The surface this nanobody covers is mostly helical, a patch of aromatic and aliphatic side chains bordered by charged residues and polar loops. It belongs to the UPF0235 protein RC1301 from Rickettsia conorii.

The target sequence is: MDKFYNYNSSSHQALLSFKVKPNSKQNLISNFVIINNIPYLKLSIKAIPEQGKANEEIINYLAKEWKLSRSNIEIIKGHTHSLKTILIKNINEDYLNLIINSYIK

The starting nanobody is: EVQLVESGGGLVQPGRSLTLSCAASGFTISDDALGWYRQAPGKQRELVAAILRSIIDYADSVKGRFTISRDNAKNSIYLQMNSLRPEDTALYYCARLEYTDGGYYAVWGQGTQVTVSS

The predicted pose of the binder on its target:
Amino acid sequence: MDKFYNYNSSSHQALLSFKVKPNSKQNLISNFVIINNIPYLKLSIKAIPEQGKANEEIINYLAKEWKLSRSNIEIIKGHTHSLKTILIKNINEDYLNLIINSYIK
Amino acid sequence: EVQLVESGGGLVQPGRSLTLSCAASGFTISDDALGWYRQAPGKQRELVAAILRSIIDYADSVKGRFTISRDNAKNSIYLQMNSLRPEDTALYYCARLEYTDGGYYAVWGQGTQVTVSS
């Protein structure tokens, strides 16, 4: 099965890859794009890419859009890069699949 | 107090249809993740269908045969089950899928039995 995320069932944690475009007209999650055989979820963010503003807005937007706790969302790779890896902690895989499958089309 | 009450189960012949209902009280369903699970004797409980706002997902075994829907005015979700098979026989549960700082958990109903047999 092709995986659009990595999930650890013993820790209830997920890793998601994002391709982020800061300084956009709106906050928007659109669809997956495949780069070098890795699926990245495209994400537009209004915030400018300075002083961590875009990263903070990413966390706030995902928390609101996916109804998750902000404290359980962490950028673990790509803090200053458009290609980011985001950790989601304390999440059930059924809940995650519900969210992620909506962007596979 | 949060409650989920399932109804609409019964004995039906293979190939027939059945509609399950889940009435929620103590919360408003419009913005919550809700789903249908089922448990056959001797098996683990498995997700059948789930809904979060406009997002819907189905187990592969029921895609194209089952439809989940939500009626916010009646504070209820439904499972329309078409082309029923004996392997669909199970106790069907409605669940609220909840995510908080303390982790993830579900609030369960009591279940409604669906039996598909000749």
């Amino acid at each position: 099965m092709d995986k659009f995320y990595n999930y650890n069932s013993s820790s209830h944690q997920a890793l998601l890859s994002f391709k982020v475009k800061p300084n956009s007209k709106q906050n928007l999650i659109s669809n997956f794009v495949i780069i070098n055989n890795i699926p990245y979820l495209k994400l537009s963010i209004k915030a400018i890419p300075e002083q961590g503003k875009a990263n903070e807005e990413i966390i706030n937007y995902l928390a609101k859009e996916w109804k998750l706790s902000r404290s359980n969302i962490e950028i673990i790779k790509g803090h200053t890069h458009s290609l980011k890896t985001i950790l989601i902690k304390n999440i059930n895989e059924d809940y995650l699949n519900l969210i992620i499958n909506s962007y596979i089309k | 107090e949060v409650q989920l009450v399932e109804s609409g189960g019964g004995l039906v012949q293979p190939g027939r249809s059945l509609t399950l209902s889940c009435a929620a009280s103590g919360f408003t369903i419009s913005d919550d993740a809700l789903g249908w699970y089922r448990q056959a004797p001797g098996k683990q409980r498995e997700l059948v269908a789930a809904i979060l706002r406009s997002i819907i997902d189905y187990a592969d075994s029921v895609k194209g045969r089952f439809t989940i829907s939500r009626d916010n005015a009646k504070n209820s979700i439904y499972l329309q089950m078409n082309s029923l098979r004996p392997e669909d026989t199970a106790l069907y549960y409605c669940a609220r899928l909840e995510y908080t700082d303390g982790g993830y958990y579900a609030v369960w109903g009591q279940g409604t039995q669906v039996t598909v047999s000749s």

Every structure here is predicted, and each change in binding reflects how a model rates that variant's interface, with nothing measured. Residues are numbered sequentially along each chain, without an antibody numbering scheme. Each step mutates the reference, the best binder so far, and is compared with it.

What happens with I55F, in CDR2, where the binder's isoleucine rests against the target's Leu98 and Ser102? Computed binding goes up sharply, and this variant becomes the reference. Phe55 keeps both contacts and also reaches the target's Trp66, Ile99 and Tyr103. The larger ring probably fills a hydrophobic hollow between helices that isoleucine only partly covers.

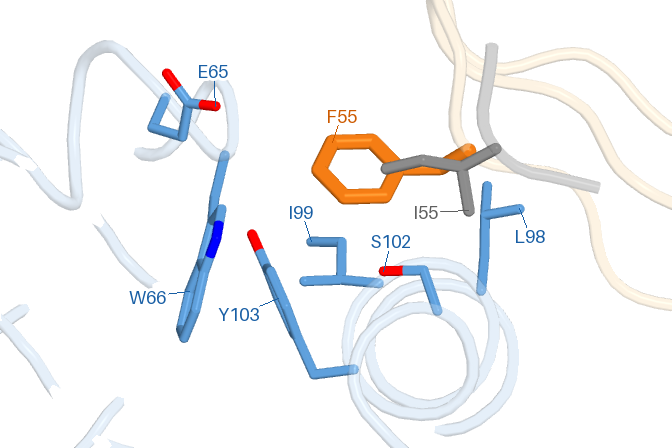
I55F is shown near target Trp66, Leu98, Ile99, Ser102 and Tyr103, with the old side chain gray, the new one orange and target residues blue. In every panel, a dashed line is a polar contact in that particular model; the description keeps to bonds found in a majority of the models.

How does R53N fare, given that the arginine hydrogen-bonds to the target backbone at Lys64 and Glu65? Computed binding is about the same, so the reference stays. Asn53 only grazes the target's Lys67, which loses its polar bonds to the binder's Asp31 and Asp32 but gains packing from Asp31 and Leu52. These changes may roughly cancel.

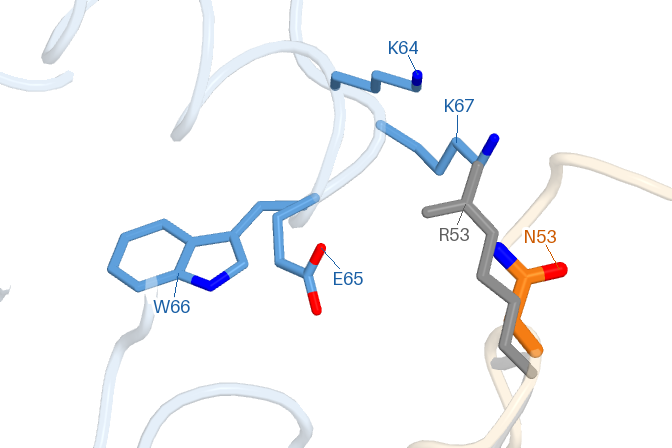
R53N is shown beside target Lys64, Glu65 and Lys67.

What if R53N comes with F55L, in the hollow, and G102S, at a glycine with no lasting target contact? The combination is expected to hurt and is set aside. Leu55 misses the target's Trp66 and Leu98, while the new serine finds no steady partner. Since R53N alone is neutral, losing the ring is a plausible cause, though G102S may contribute.

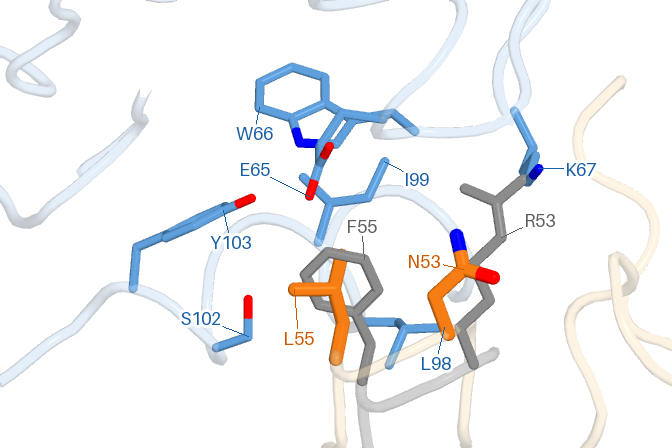
F55L and R53N appear with target Trp66, Lys67, Leu98 and Tyr103.

What does D57L do, where the aspartate lies against the target's Leu98 and Asn101 and hydrogen-bonds to the latter? It is expected to help, and it joins the reference. Leu57 gives up the hydrogen bond but keeps both neighbors and adds the target's Asn97. A nonpolar side chain likely suits the surface around Leu98 better than a charge, which is costly to shield from water.

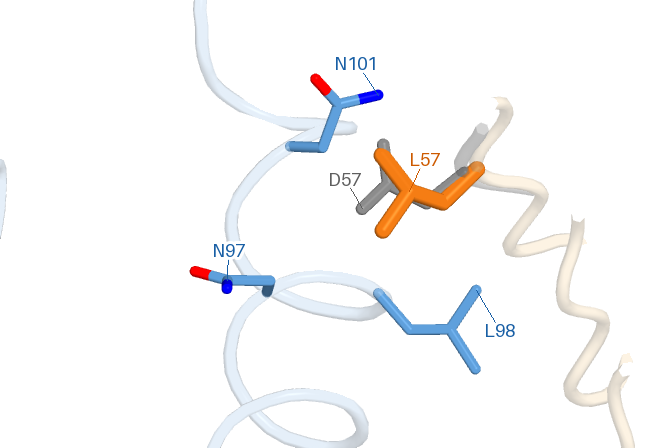
D57L is shown against target Asn97, Leu98 and Asn101.

In CDR1, the backbone of Asp31 hydrogen-bonds to the target's Lys67, so what follows from D31W? Computed binding goes down steeply, and the mutation is dropped. The model cannot place this variant with confidence, leaving no reliable contacts to interpret. Added bulk or lost negative charge near the lysine could be responsible, but that is conjecture.

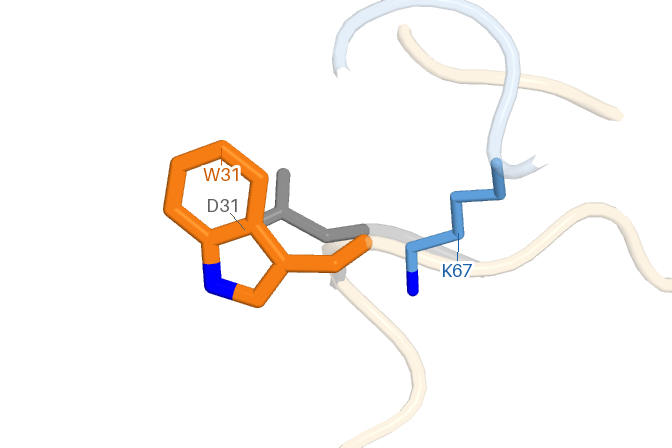
D31W is shown near target Lys67, with the old binder laid onto the new pose.

What about E98S, in CDR3, where the glutamate only brushes the target's Asn92 and Tyr95? Computed binding holds roughly level, and the reference keeps Glu98. The serine settles against Tyr95 and the binder shifts, gaining a salt bridge from Arg53 to the target's Glu65 while its Leu47 leaves the target's Asp94. The rearrangement seems an even trade.

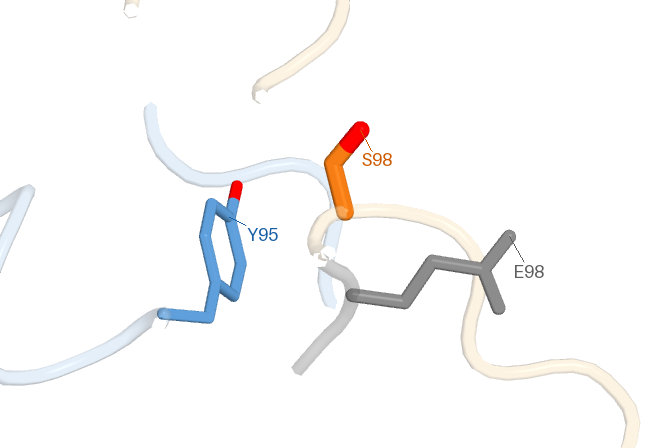
E98S appears beside target Tyr95, with the old binder overlaid on the new pose.

How do L34I, Y99H and Y104F act together, when Tyr99 touches the target's Leu68, Ser69, Asn90 and Ile91, and the other two positions have no steady contact? Computed binding goes up, and all three enter the reference. His99 sits against the target's Leu68, Ile91 and Tyr95 and hydrogen-bonds to the backbone of Asn92. Phe104 now meets the target's His12, Asn90, Ile91 and Asn92, while Ile34 stays out of contact. CDR3 appears to fit this target loop more closely, although no single mutation can claim the gain.

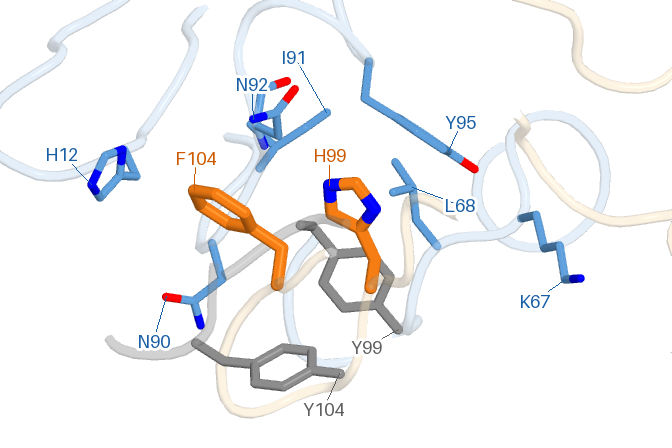
Y99H and Y104F are shown with target His12, Leu68, Asn90, Ile91, Asn92 and Tyr95.

What comes of H99I, which replaces the histidine bonded to the target's Asn92 backbone? There is little change in computed binding, and His99 stays. The isoleucine loses that bond but still touches the target's Leu68, Ile91 and Tyr95, suggesting that packing can make up for it.

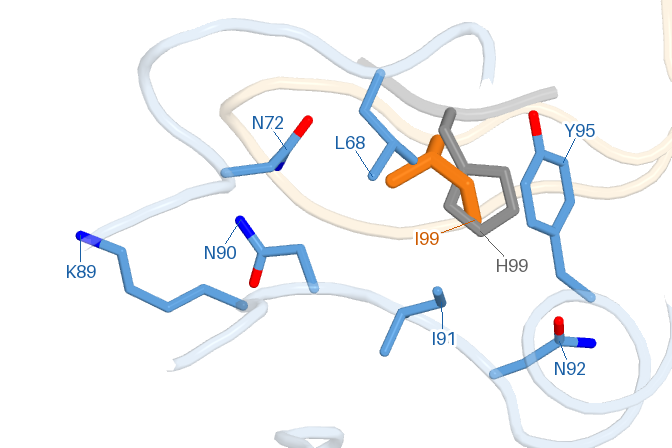
H99I is shown among target Leu68, Ile91, Asn92 and Tyr95.

The binder's Gly103 makes only glancing contact with the target's Asn90, so what does G103S bring? This step is expected to hurt and is not kept. Serine makes no lasting contact, and the binder's His99 loses its packing on the target's Ile91 as nearby hydrogen bonds rearrange. Glycine may allow a loop shape that a side chain disturbs.

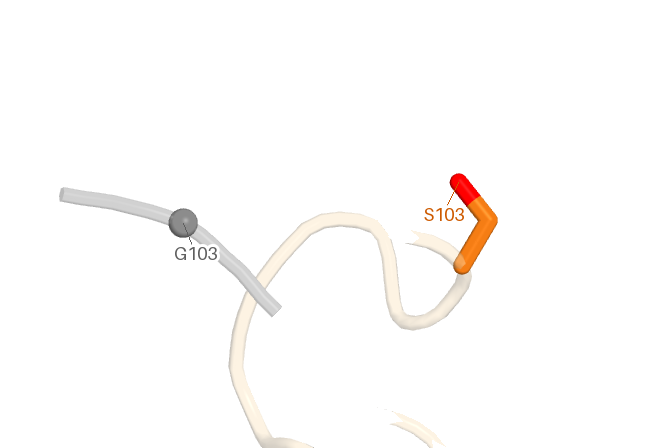
G103S is shown with the old binder laid onto the new pose and no target residue close enough to draw.

What is the effect of D101E, where the aspartate has backbone hydrogen bonds with the target's Asn72 and Asn90? Computed binding scarcely moves, leaving the reference as it is. Glu101 retains both bonds, adds one with the target's Ser69 and touches Ser71. Bonding through the backbone may make side-chain length unimportant here.

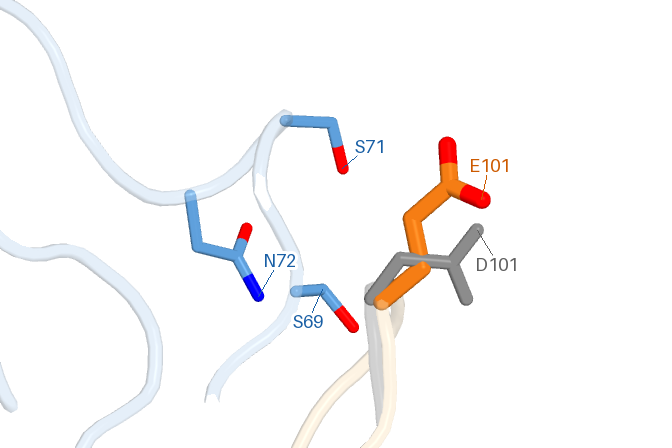
D101E appears with target Ser69, Ser71 and Asn72.

And F104Q, at the ring lying against the target's His12, Asn90, Ile91 and Asn92? Computed binding goes down, so Phe104 remains. Glutamine holds none of those contacts, and the binder's His99 also loses its packing on Ile91 and its bond to Asn92. The ring probably both covers this patch and steadies CDR3.

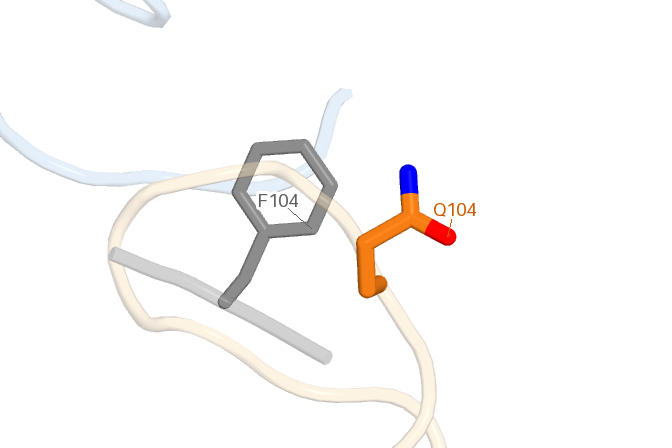
F104Q is shown with the old binder overlaid on the new pose and no target residue near enough to draw.

What happens when D31E, F55I and D101K alter the positions facing the target's Lys67, its hollow, and its Asn72 and Asn90? They are expected to hurt badly, and none is kept. Glu31 and Ile55 only skim the target, and the binder's framework residues Tyr37 and Leu47 lose the target's Asp94, though Lys101 retains the backbone bonds. Undoing I55F likely costs something, but this step cannot apportion the loss.

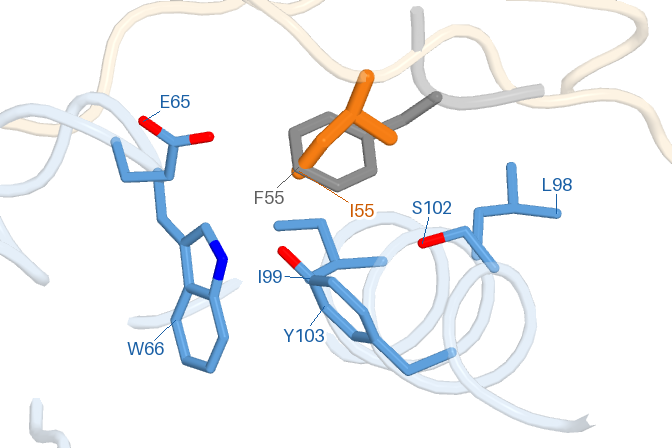
F55I is shown near target Trp66, Leu98, Ile99 and Tyr103.

How do A50V, I56Y and H99M fare, with Ala50 resting on the target's Leu98, Ile56 just reaching its Leu98 and Asn101, and His99 bonded to its Asn92? Computed binding goes down slightly, and the reference stands. Val50 still touches Leu98, Tyr56 gains a backbone hydrogen bond with Asn101, and Met99 packs much as histidine does, without the bond. These contacts do not clearly explain the dip.

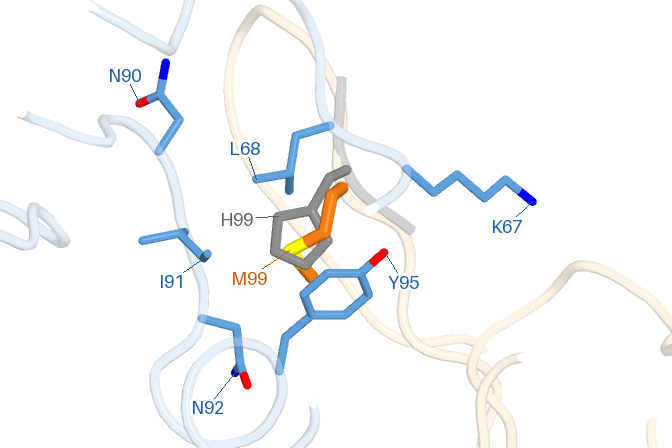
H99M appears among target Leu68, Ile91, Asn92 and Tyr95.

What does G103V do at the glycine that skirts the target's Asn90? It is expected to hurt, so glycine stays. Valine finds no steady partner, and the binder's His99 and Thr100 lose the same contacts as with serine. That two different side chains act alike supports the idea that this loop needs glycine's backbone freedom.

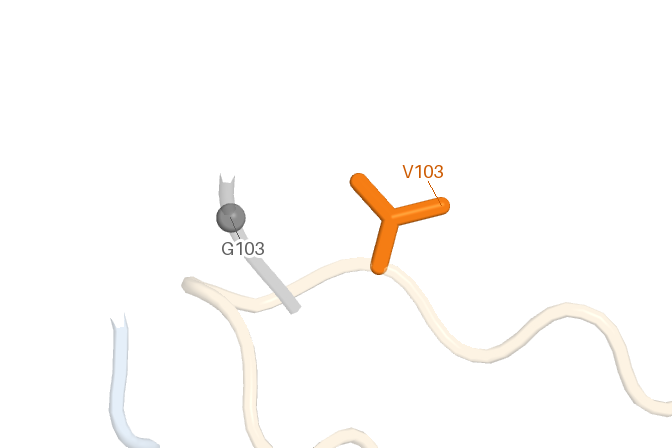
G103V is shown with the old binder laid onto the new pose, without any target residue in drawing range.

What of A33M, F55N and D101Y, where Ala33 touches the target's Tyr95, Phe55 fills the hollow, and Asp101 bonds with the target's Asn72 and Asn90? Computed binding goes down a long way, and the set is discarded. Met33 adds the target's Leu98 and Ile99, but Asn55 holds only Tyr103, and Tyr101 exchanges its backbone bonds for contact with His12. The binder shifts and loses the target's Asp94. A small polar residue probably suits the hollow poorly, though either bulky substitution could also displace the binder.

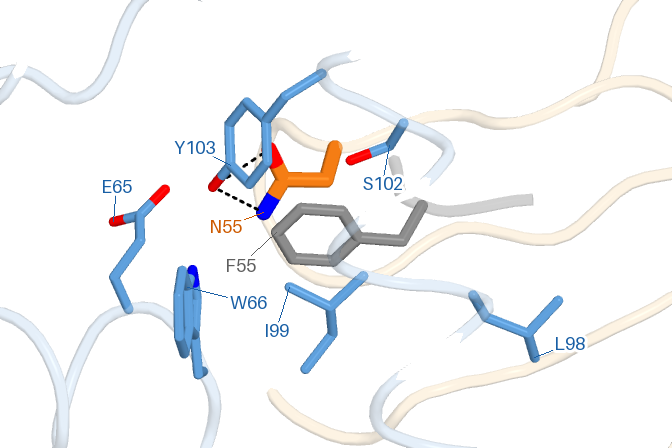
F55N is shown with target Trp66, Leu98, Ile99 and Tyr103.

How does F104W play out, at the phenylalanine spanning the target's His12 and its loop from Asn90 to Asn92? Computed binding is essentially unchanged, and the reference keeps Phe104. Tryptophan retains His12, Ile91 and Asn92, so this patch apparently accepts a larger aromatic ring.

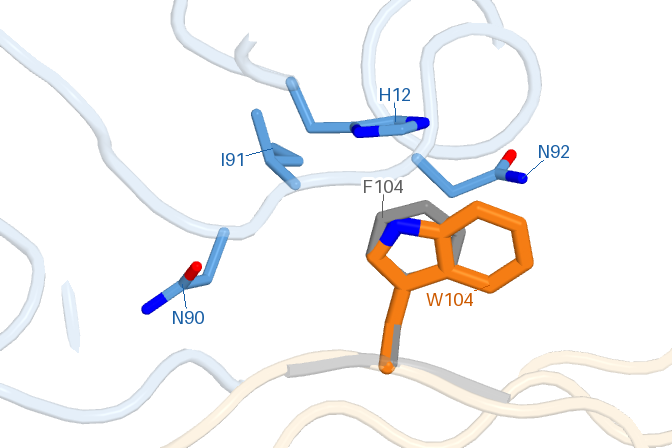
F104W appears beside target His12, Asn90, Ile91 and Asn92.

What about L57W, where leucine lies along the target's Asn97, Leu98 and Asn101? The mutation is expected to hurt and is left out. Trp57 keeps Leu98 and Asn101 but loses Asn97. The broad, rigid ring may follow this helix less closely than leucine does.

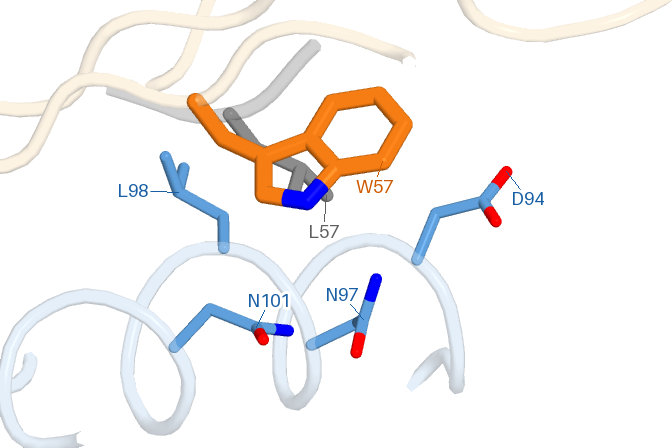
L57W is shown against target Asp94, Asn97, Leu98 and Asn101.

What results from R53M, F55M and D101S, at the residues engaging the target's Lys64 and Glu65 backbone, its hollow, and its Asn72 and Asn90? Computed binding goes down, and the reference is retained. Met53 leans on the target's Lys67, which loses its polar bonds to the binder's Asp31 and Asp32. Met55 misses the target's Trp66 and Tyr103, while Ser101 preserves the backbone bonds. A less well filled hollow is a likely contributor, but the mutations are not tested separately.

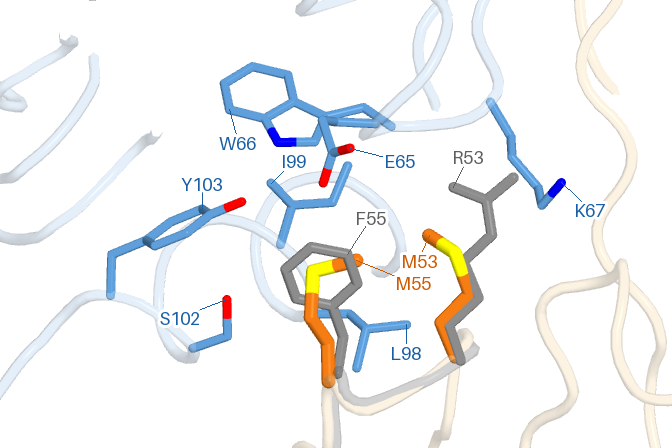
F55M and R53M appear with target Glu65, Trp66, Lys67 and Tyr103.

The best design overall carries L34I, I55F, D57L, Y99H and Y104F. Its computed binding is far above that of the start, and its interface is predicted with confidence.

Its sequence is: EVQLVESGGGLVQPGRSLTLSCAASGFTISDDAIGWYRQAPGKQRELVAAILRSFILYADSVKGRFTISRDNAKNSIYLQMNSLRPEDTALYYCARLEHTDGGFYAVWGQGTQVTVSS

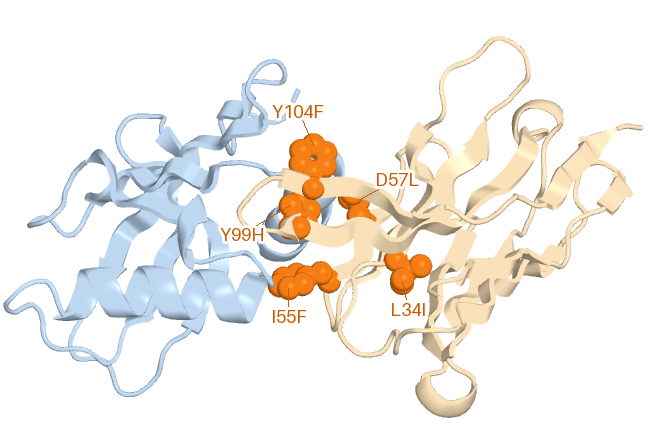
The final complex shows the target in pale blue and the binder in pale orange, with side chains that differ from the start as orange spheres.

So what does this target want from a binder? The predictions most clearly favor phenylalanine at binder position 55, in the hollow formed by the target's Trp66, Leu98, Ile99, Ser102 and Tyr103. They also favor a medium-sized nonpolar residue such as leucine at 57, and phenylalanine or tryptophan at 104. Binder position 99 can be histidine or isoleucine, either of which packs against the target's Leu68, Ile91 and Tyr95.

Around that core, the favored design keeps Asp31 and Asp32 beside the target's Lys67, and framework Tyr37 and Leu47 on its Asp94. Binder positions 53, 98 and 101 each tolerate the single mutation tried there, without predicted gain. The predictions argue against tryptophan at 31 or 57, giving up the ring at 55 or 104, and replacing Gly103, which appears to matter for the shape of CDR3 even though it hardly meets the target.